Designing a minibinder against a bacterial Rrf2 family transcriptional regulator

The most distinctive residue of this site is an arginine on one of the target's helices, which the starting binder meets with a methionine, a tyrosine and an aspartate. Arginine can take such different partners because it offers a greasy stem and a flat face as well as a charge. The target is a bacterial Rrf2 family transcriptional regulator, and the binder is a helical miniprotein of 87 residues.

Target sequence: MPRDLRMSRMLHVLIHMDRHVSLATSEQISKMISTNPVVVRRMMGGLRDRGIVTSEKGHGGGWTLARSLTEVTLRDVYDAVGAPPLFNIGPNADPSDCLVEKAVDSQLKASLREAEVRLLAQFSEIWVEDLAADYESRTAGKQEIAHPSSVAANAHTGNGA

Starting binder: PSEEELERAKKFSQGAELIIMYLNDVKQGKLSEEEQREYIRDFIEIVPEKYWEEFKESLLKEVPEEDREYMRKFLEELIKRAREELQ

Predicted complex (target, then binder):
């Protein structure tokens, strides 16, 4: 199945809004992450429903942060995207009637579920501000900022940067 | 590739992003009927009706073979609902 990029895109947008713009329209965001404003409105709606962003009154308004990024965890963003599976626990391949294969498959699924629980617990301890600070620490060497497509893959805390 | 082919490819890419979002939300079991209709209306806005069958076949080529039958059924139901919404 194709990957759902909502979480990484939401993180990118949130950090950009905090650092560079206080108000962003769905069209401005769509250009930032190279997608359609319709897709952006759905993504930002999920964040609004969780109280992370708010829309300005009236038509032609935009999106603003409703909370400081020091108060928004990776878990909060994960929940805003609908809490999708973090691991492809695999298609449940149509298993044979072999008892050994069934037992191995069951144990692998259990191990992946345990890993997912532990990862989500870590998400609750990592704030979006920590990611923003880590990113800035890594780019302080006067390098062109690349599009941060891997933000969700590396939740390293960089408070000392 | 012509400008028309590039624009169609952009629409297909954006449509695929929406379909992935919709599919994941359906799998989570968290969509009301109204929320599903909102996804359908968004799909209609992104991918013009004249391209729906071509979009389906294009997306299926990018899906692993073991997932194609499930995705085909999902996309066929989506297109059916999209046609009903246009009526």
């Amino acid at each position: 199945m194709p990957r759902d990029l909502r979480m990484s895109r939401m993180l990118h947008v949130l950090i950009h809004m905090d650092r560079h713009v206080s108000l962003a329209t769905s069209e401005q965001i769509s250009k930032m992450i190279s997608t359609n404003p319709v897709v952006v409105r759905r993504m930002m709606g999920g964040l609004r429903d969780r109280g992370i962003v708010t829309s300005e009154k009236g038509h032609g308004g935009g999106w603003t942060l409703a909370r400081s990024l020091t108060e928004v965890t990776l878990r909060d963003v994960y929940d805003a995207v609908g809490a999708p599976p973090l691991f492809n626990i695999g298609p449940n391949a149509d298993p044979s009637d072999c008892l050994v294969e069934k037992a191995v498959d069951s144990q692998l699924k259990a191990s992946l579920r345990e890993a997912e629980v532990r990862l989500l617990a870590q998400f609750s301890e990592i704030w979006v501000e920590d990611l923003a600070a880590d990113y800035e620490s890594r780019t302080a060497g006067k390098q062109e900022i690349a599009h941060p497509s891997s933000v969700a893959a590396n939740a390293h805390t960089g408070n000392g940067a | 590739p012509s400008e028309e082919e590039l624009e169609r490819a952009k629409k297909f890419s954006q449509g695929a992003e929406l379909i992935i979002m919709y599919l994941n939300d359906v799998k989570q079991g968290k969509l009301s009927e109204e929320e599903q209709r909102e996804y359908i209306r968004d799909f209609i806005e992104i991918v013009p009706e004249k391209y729906w069958e071509e979009f389906k076949e294009s997306l299926l080529k990018e899906v692993p073979e073991e997932d194609r039958e499930y995705m085909r059924k999902f996309l066929e139901e989506l297109i059916k609902r999209a046609r009903e919404e246009l009526q």

That arginine is Arg42. Around it the target presents Val38, Val39, Arg41 and Met43 on the same helix, Thr35 and Asn36 in the preceding loop, and Arg6 and Arg9 on another helix. Its N-terminal tail, Met1 to Asp4, and the loop from Gly82 to Pro84 complete the site. The binder engages mainly through helices 1 and 2. Every structure and outcome here is computed, and none has been measured.

Trial 1. L18K+I46L changes the binder's Leu18, which grazes target Val39 and Arg42 from helix 1, and Ile46, which rests on target Asn36 and Val38 from helix 2. The prediction against the running best, here the starting design, reads worse. The variant has no reliable placement, so I cannot describe new contacts. A lysine near Arg42 may be repelled, or leucine may fit Val38 less well, but the pair does not separate these possibilities.

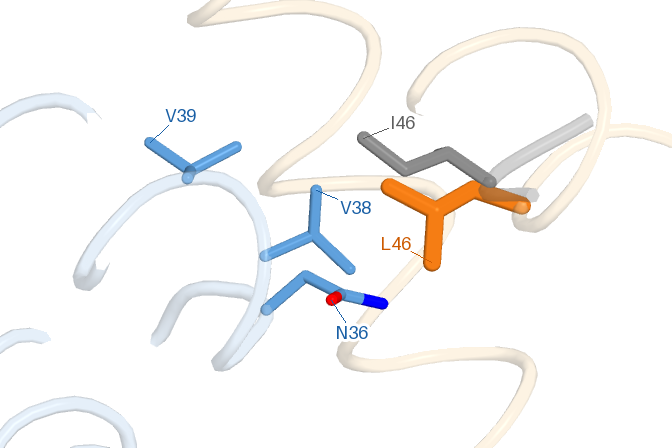
I46L, with the variant laid onto the earlier design's pose, showing the old side chain in gray, the new one in orange and target Asn36, Val38 and Val39 in blue. The close-ups each come from a single predicted structure, whose polar contacts are dashed; some don't hold up in repeat predictions, and the text doesn't count them.

Trial 2. M21Y replaces the helix 1 methionine that lies against target Arg6 and Arg42. I'd call it a loser for predicted binding. The model no longer docks the binder with confidence. My inference is that a flexible methionine can adapt to the space between the arginines, whereas a broad, rigid ring cannot.

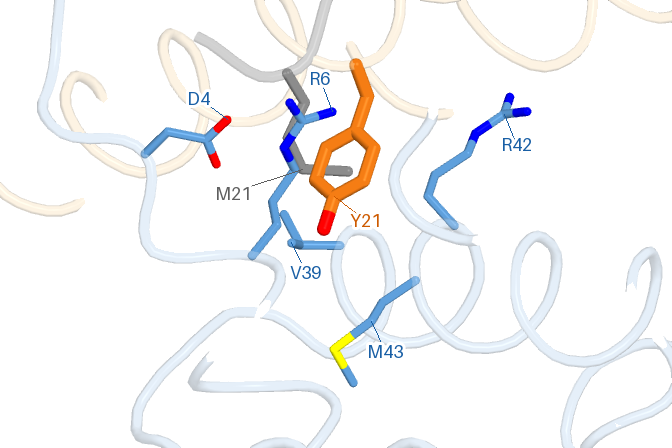
M21Y with target Asp4, Arg6, Val39, Arg42 and Met43.

Trial 3. I20L swaps the helix 1 isoleucine that sits on target Pro2 and Asp4 for its isomer. In this variant, predicted recognition of the target is poorer than in the running best. No trustworthy complex emerges. Size and hydrophobicity hardly change, so I suspect that side-chain shape matters against the target's tail.

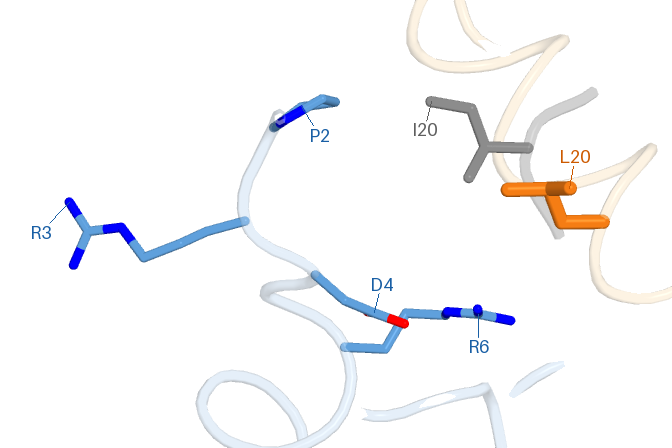
I20L with target Pro2, Arg3, Asp4 and Arg6.

Trial 4. Q28W puts a tryptophan on helix 1 where glutamine skims the target loop from Gly82 to Pro85. Per the model, binding moves neither up nor down relative to the running best, and the substitution is not kept. The indole settles on Pro85, but binder Ile20 and Asn24 lose their contacts with target Asp4, and binder Met71 leaves target Met1. Binder Asp25 also comes close to the like charge of Asp4. These costs plausibly cancel the new packing.

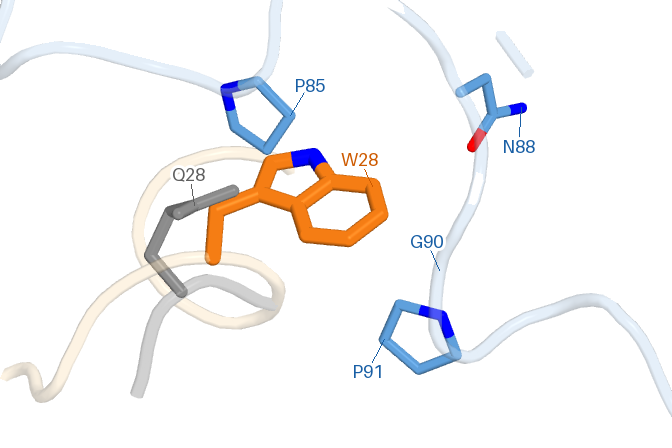
Q28W, with the old binder laid onto the new pose, beside target Pro85, Asn88, Gly90 and Pro91.

Trial 5. I20K brings a charge to the binder position where isoleucine covers target Pro2 and Asp4. Set against the running best, the computed result is worse. The docking is too uncertain to interpret. Lysine could in principle pair with Asp4, but it gives up a compact shape and puts positive charge near target Arg3 and Arg6, either of which might hurt.

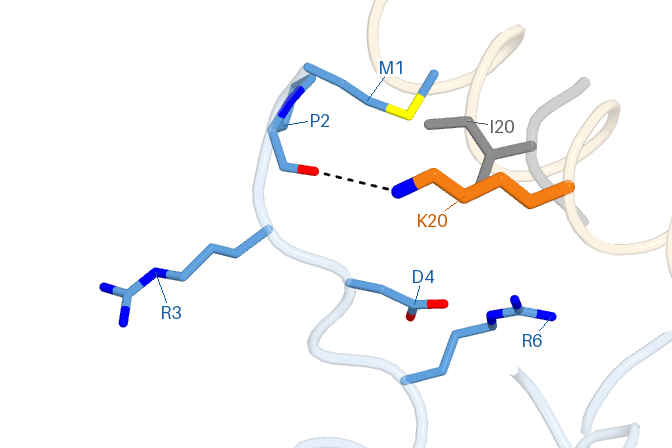
I20K with target Met1, Pro2, Arg3, Asp4 and Arg6.

Trial 6. D25R reverses the charge of the helix 1 aspartate that forms a salt bridge with target Arg6. On the prediction, I'd call this a loss for binding. The binder finds no convincing position on the target. The simplest explanation is that an attraction to Arg6 has become a repulsion, with extra bulk to accommodate as well.

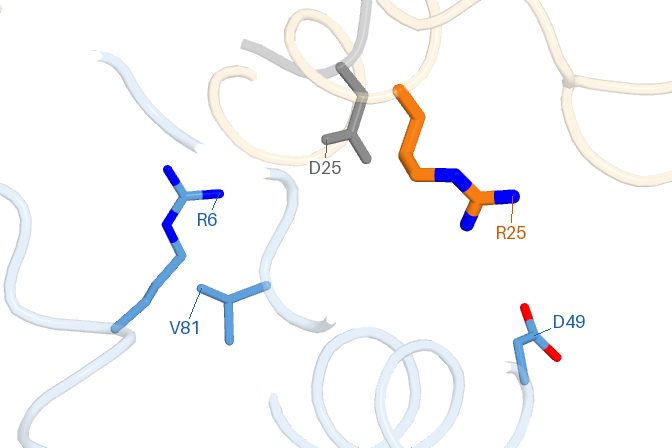
D25R with target Arg6, Asp49 and Val81.

Trial 7. K27L replaces a helix 1 lysine that only brushes target Met1. Modelled recognition in this variant is about equal to that of the running best, which stays in place. Leu27 makes no lasting contact with the target, though binder Asn24 now leans on target Pro85. Position 27 seems peripheral to the interface.

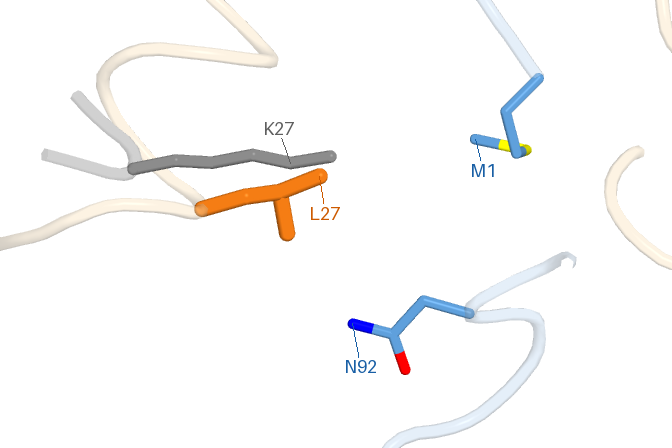
K27L with target Met1 and Asn92.

Trial 8. M21Y+D67H again replaces the methionine against target Arg6 and Arg42, and also changes the helix 4 aspartate that touches target Met1. Per the model, binding moves downward from the running best. There is no dependable structure to inspect. M21Y alone behaves the same way, so the tyrosine is probably enough to explain the result, and all I can say of His67 is that it provides no rescue.

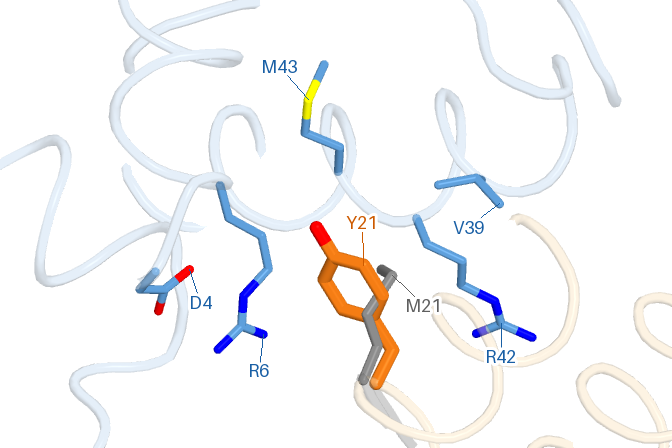
M21Y, from M21Y+D67H, with target Asp4, Arg6, Val39, Arg42 and Met43.

Trial 9. E17D+I20N alters helix 1 at Glu17, which makes a salt bridge with target Arg9 and a hydrogen bond with Thr35, and at Ile20, over target Pro2 and Asp4. The predicted comparison with the running best comes out equivalent, and the pair is not carried forward. Asp17 preserves the glutamate's interactions and adds packing against Val39. Asn20 stays on Pro2 and Asp4 and hydrogen bonds to the Arg3 backbone, which may be why it is tolerated here when leucine and lysine are not. Elsewhere, binder Met21 reaches Val39 and binder Asn24 trades Asp4 for the backbone of target Gly82, while the Asp25 bridge to target Arg6 and the Met71 contact with target Met1 disappear. Gains and losses appear to balance.

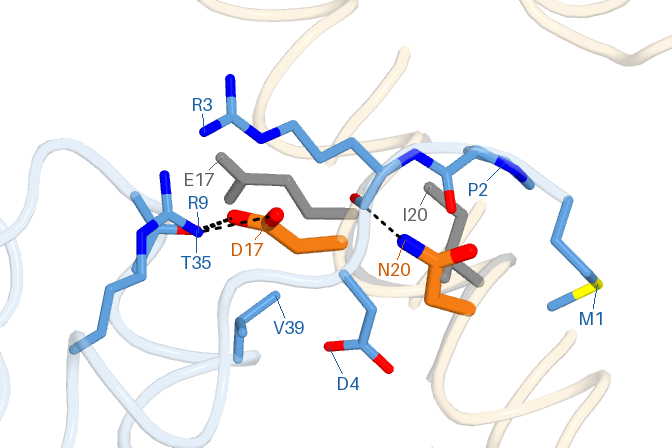
E17D+I20N with target Met1 to Asp4, Arg9, Thr35 and Val39.

Trial 10. E17G+Y39W removes the binder side chain that holds target Arg9 and Thr35, and enlarges the helix 2 tyrosine lying on target Arg42. I'd count the pair a loser for predicted binding. The model cannot place it with any assurance. Glycine forfeits the salt bridge and tends to destabilize a helix, which makes it my first suspect, although this trial alone cannot assign blame.

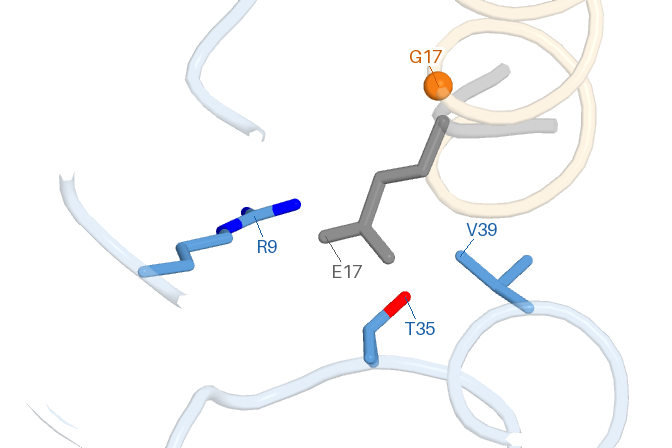
E17G with target Arg9, Thr35 and Val39.

Trial 11. L59Y changes a helix 3 leucine that has no consistent contact with the target. In the L59Y variant, predicted recognition is improved over the running best, and it takes over from the starting design. Tyr59 just reaches target Pro2. Aromatic rings pair well with proline, but so light a touch may not be the whole explanation, and the tyrosine could also alter packing within the binder.

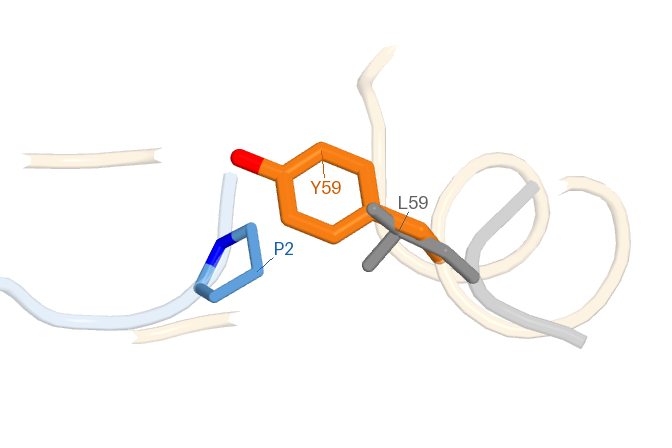
L59Y with target Pro2.

Trial 12. Y39W, now the only substitution and made on the Tyr59 design, replaces the helix 2 ring that lies against target Arg42. Per the model, binding moves upward, and this becomes the running best. Trp39 keeps the same partner. Its larger, electron-rich ring probably covers more of the arginine and may offer a better cation-pi interaction. The result also points toward the glycine as the trouble in trial 10, though the backgrounds differ at position 59.

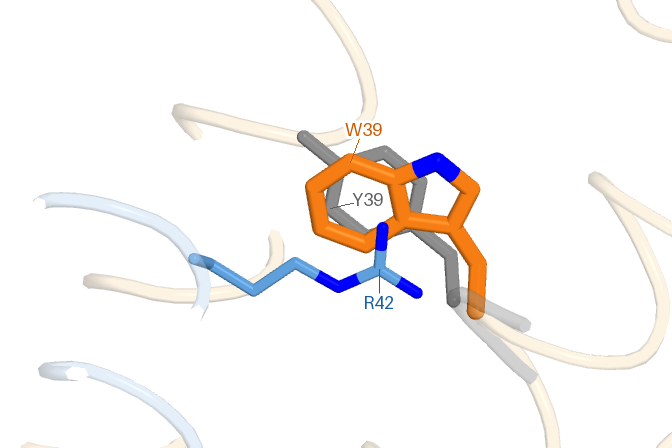
Y39W with target Arg42.

Trial 13. M21I puts a branched side chain in place of the binder methionine, which in the running best nestles among target Arg6, Val39, Arg42 and Met43. The computed verdict against that design is worse. Ile21 still meets the arginines and Met43 but loses Val39, and binder Ile20 slips off target Asp4. Taken with the tyrosine result, this suggests that the pocket needs both the reach and the flexibility of methionine.

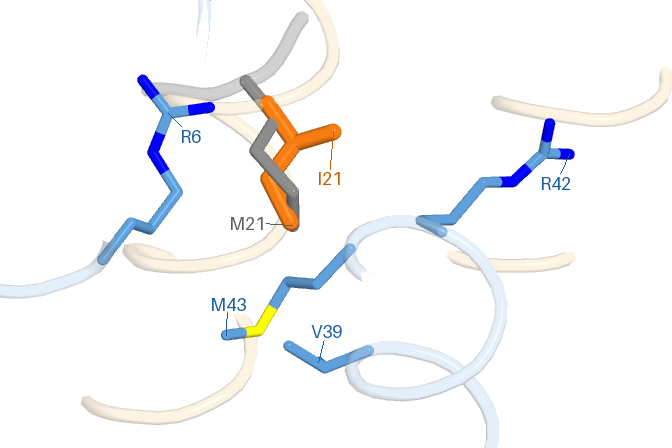
M21I with target Arg6, Val39, Arg42 and Met43.

Trial 14. K80R exchanges one basic residue for another on helix 4, where the lysine lies away from the target. I'd call it neutral for predicted binding, and it is not kept. The arginine does not engage the target either, so an unchanged outcome is unsurprising.

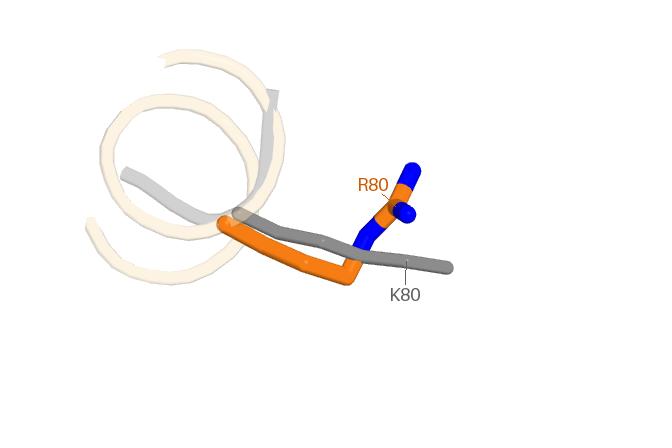
K80R, with no target residue near enough to be drawn.

Trial 15. W52F shrinks a helix 3 aromatic that makes no stable contact with the target. The variant's predicted recognition roughly matches that of the running best, so Trp52 stays. Phe52 is likewise outside the interface, yet binder Glu17 loses its hydrogen bond to target Thr35, and binder Ile20 its contact with target Asp4. Those particular interactions can apparently lapse at little cost.

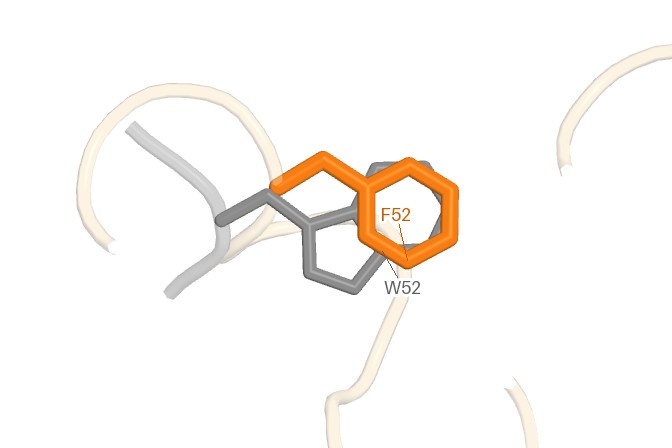
W52F, with no target residue within drawing distance.

Trial 16. W39L replaces the binder tryptophan on target Arg42 with a smaller aliphatic side chain. Per the model, binding moves steeply downward from the running best, and the substitution is dropped. No credible docking remains. Tryptophan outperforms tyrosine here and leucine falls far below tryptophan, so I infer that Arg42 needs a broad aromatic face and that hydrophobicity alone will not do.

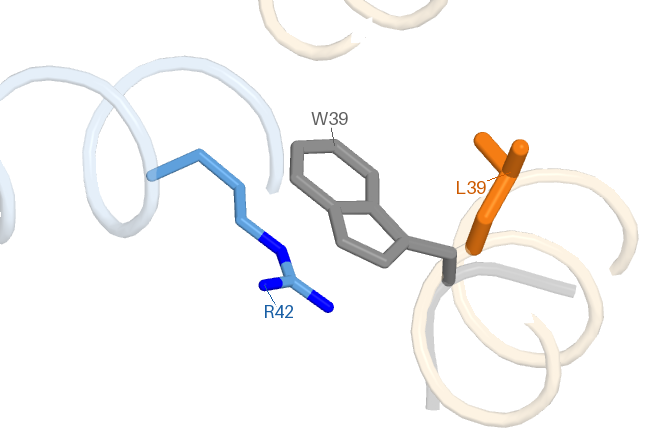
W39L, with the variant laid onto the earlier design's pose, beside target Arg42.

Trial 17. F12I+Q28K changes helix 1 at Phe12, which has no persistent target contact, and at Gln28, which by now hydrogen bonds to the backbone of target Gly82. The prediction against the running best reads better, and both are carried forward. Ile12 stays out of the interface, Lys28 rests against Gly82 without that hydrogen bond, and binder Gln14 loses its packing on target Thr35. These contacts do not explain the gain, and neither substitution can be credited alone.

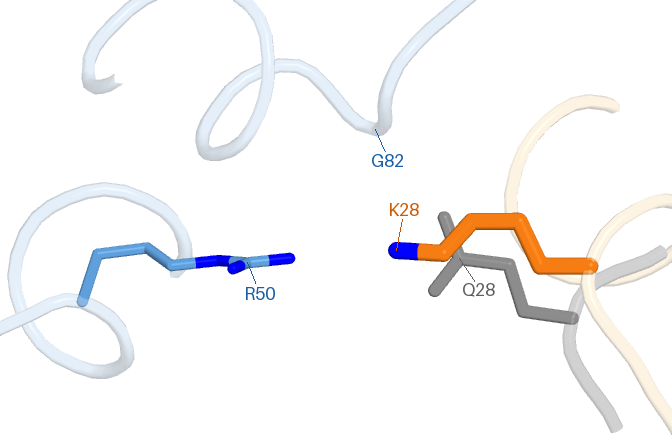
Q28K with target Arg50 and Gly82.

Trial 18. E17D+K27E shortens the binder glutamate that engages target Arg9, Thr35 and Val39, and reverses the charge of binder Lys27, which now has no regular partner on the target. I'd call the pair a winner for predicted binding, and it becomes the running best. Asp17 retains the glutamate's contacts, Glu27 makes no lasting ones, and binder Gln14 regains Thr35. The shorter acid may hold Arg9 with less loss of freedom, or the added negative charge may suit this arginine-rich site. E17D is never tried alone, and its pairing with I20N is neutral, so the credit stays with the pair.

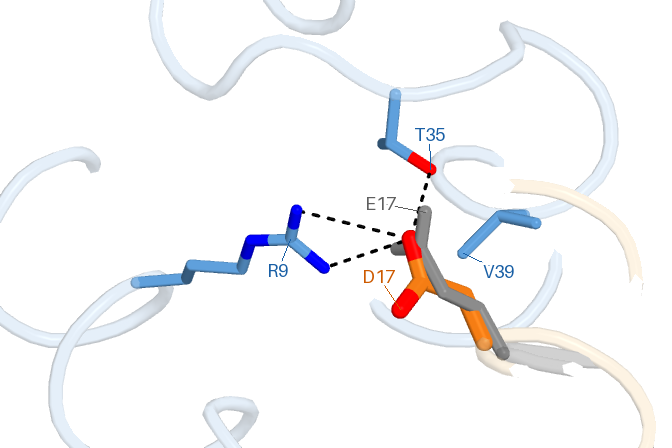
E17D with target Arg9, Thr35 and Val39.

The best design overall carries F12I+E17D+K27E+Q28K+Y39W+L59Y. It is predicted to bind far better than the start, and its interface is modelled with confidence.

Final binder: PSEEELERAKKISQGADLIIMYLNDVEKGKLSEEEQREWIRDFIEIVPEKYWEEFKESYLKEVPEEDREYMRKFLEELIKRAREELQ

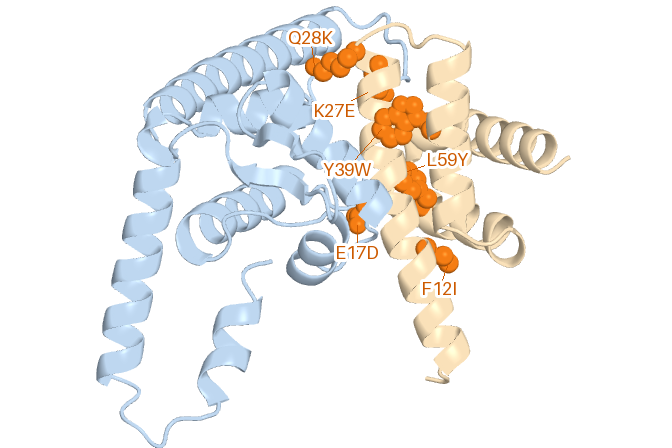
The whole final complex, with the target in pale blue, the binder in pale orange and the side chains that differ from the start as orange spheres.

The predictions favor a binder built around target Arg42. That means a large aromatic at binder position 39, with tryptophan the best of those tried, and a slender, flexible methionine at 21 reaching among target Arg6, Val39, Arg42 and Met43. They also favor an acid at 17 for target Arg9 and Thr35, where glutamate and aspartate both make the contacts. Binder Asp42 supplies the salt bridge to Arg42, and binder Gln14, Glu45 and Ile46 together cover target Thr35, Asn36 and Val38, although none of these is varied on its own.

At the target's tail, the predictions favor isoleucine at 20 and tyrosine at 59 against Pro2, with asparagine at 20 tolerated alongside Asp17. In the final model, binder Glu62 also lies on Pro2 and makes a backbone hydrogen bond with target Met1, while binder Asn24 and Lys28 hydrogen bond to target Arg6 and the Ala83 backbone, respectively. The predictions argue against leucine at 39 above all, and against tyrosine or isoleucine at 21, leucine or lysine at 20, and probably glycine at 17. Positive charge is accommodated beside the Gly82 loop, but the variants that bring it near the target's arginines, at binder positions 18, 20 or 25, are all predicted to bind less well.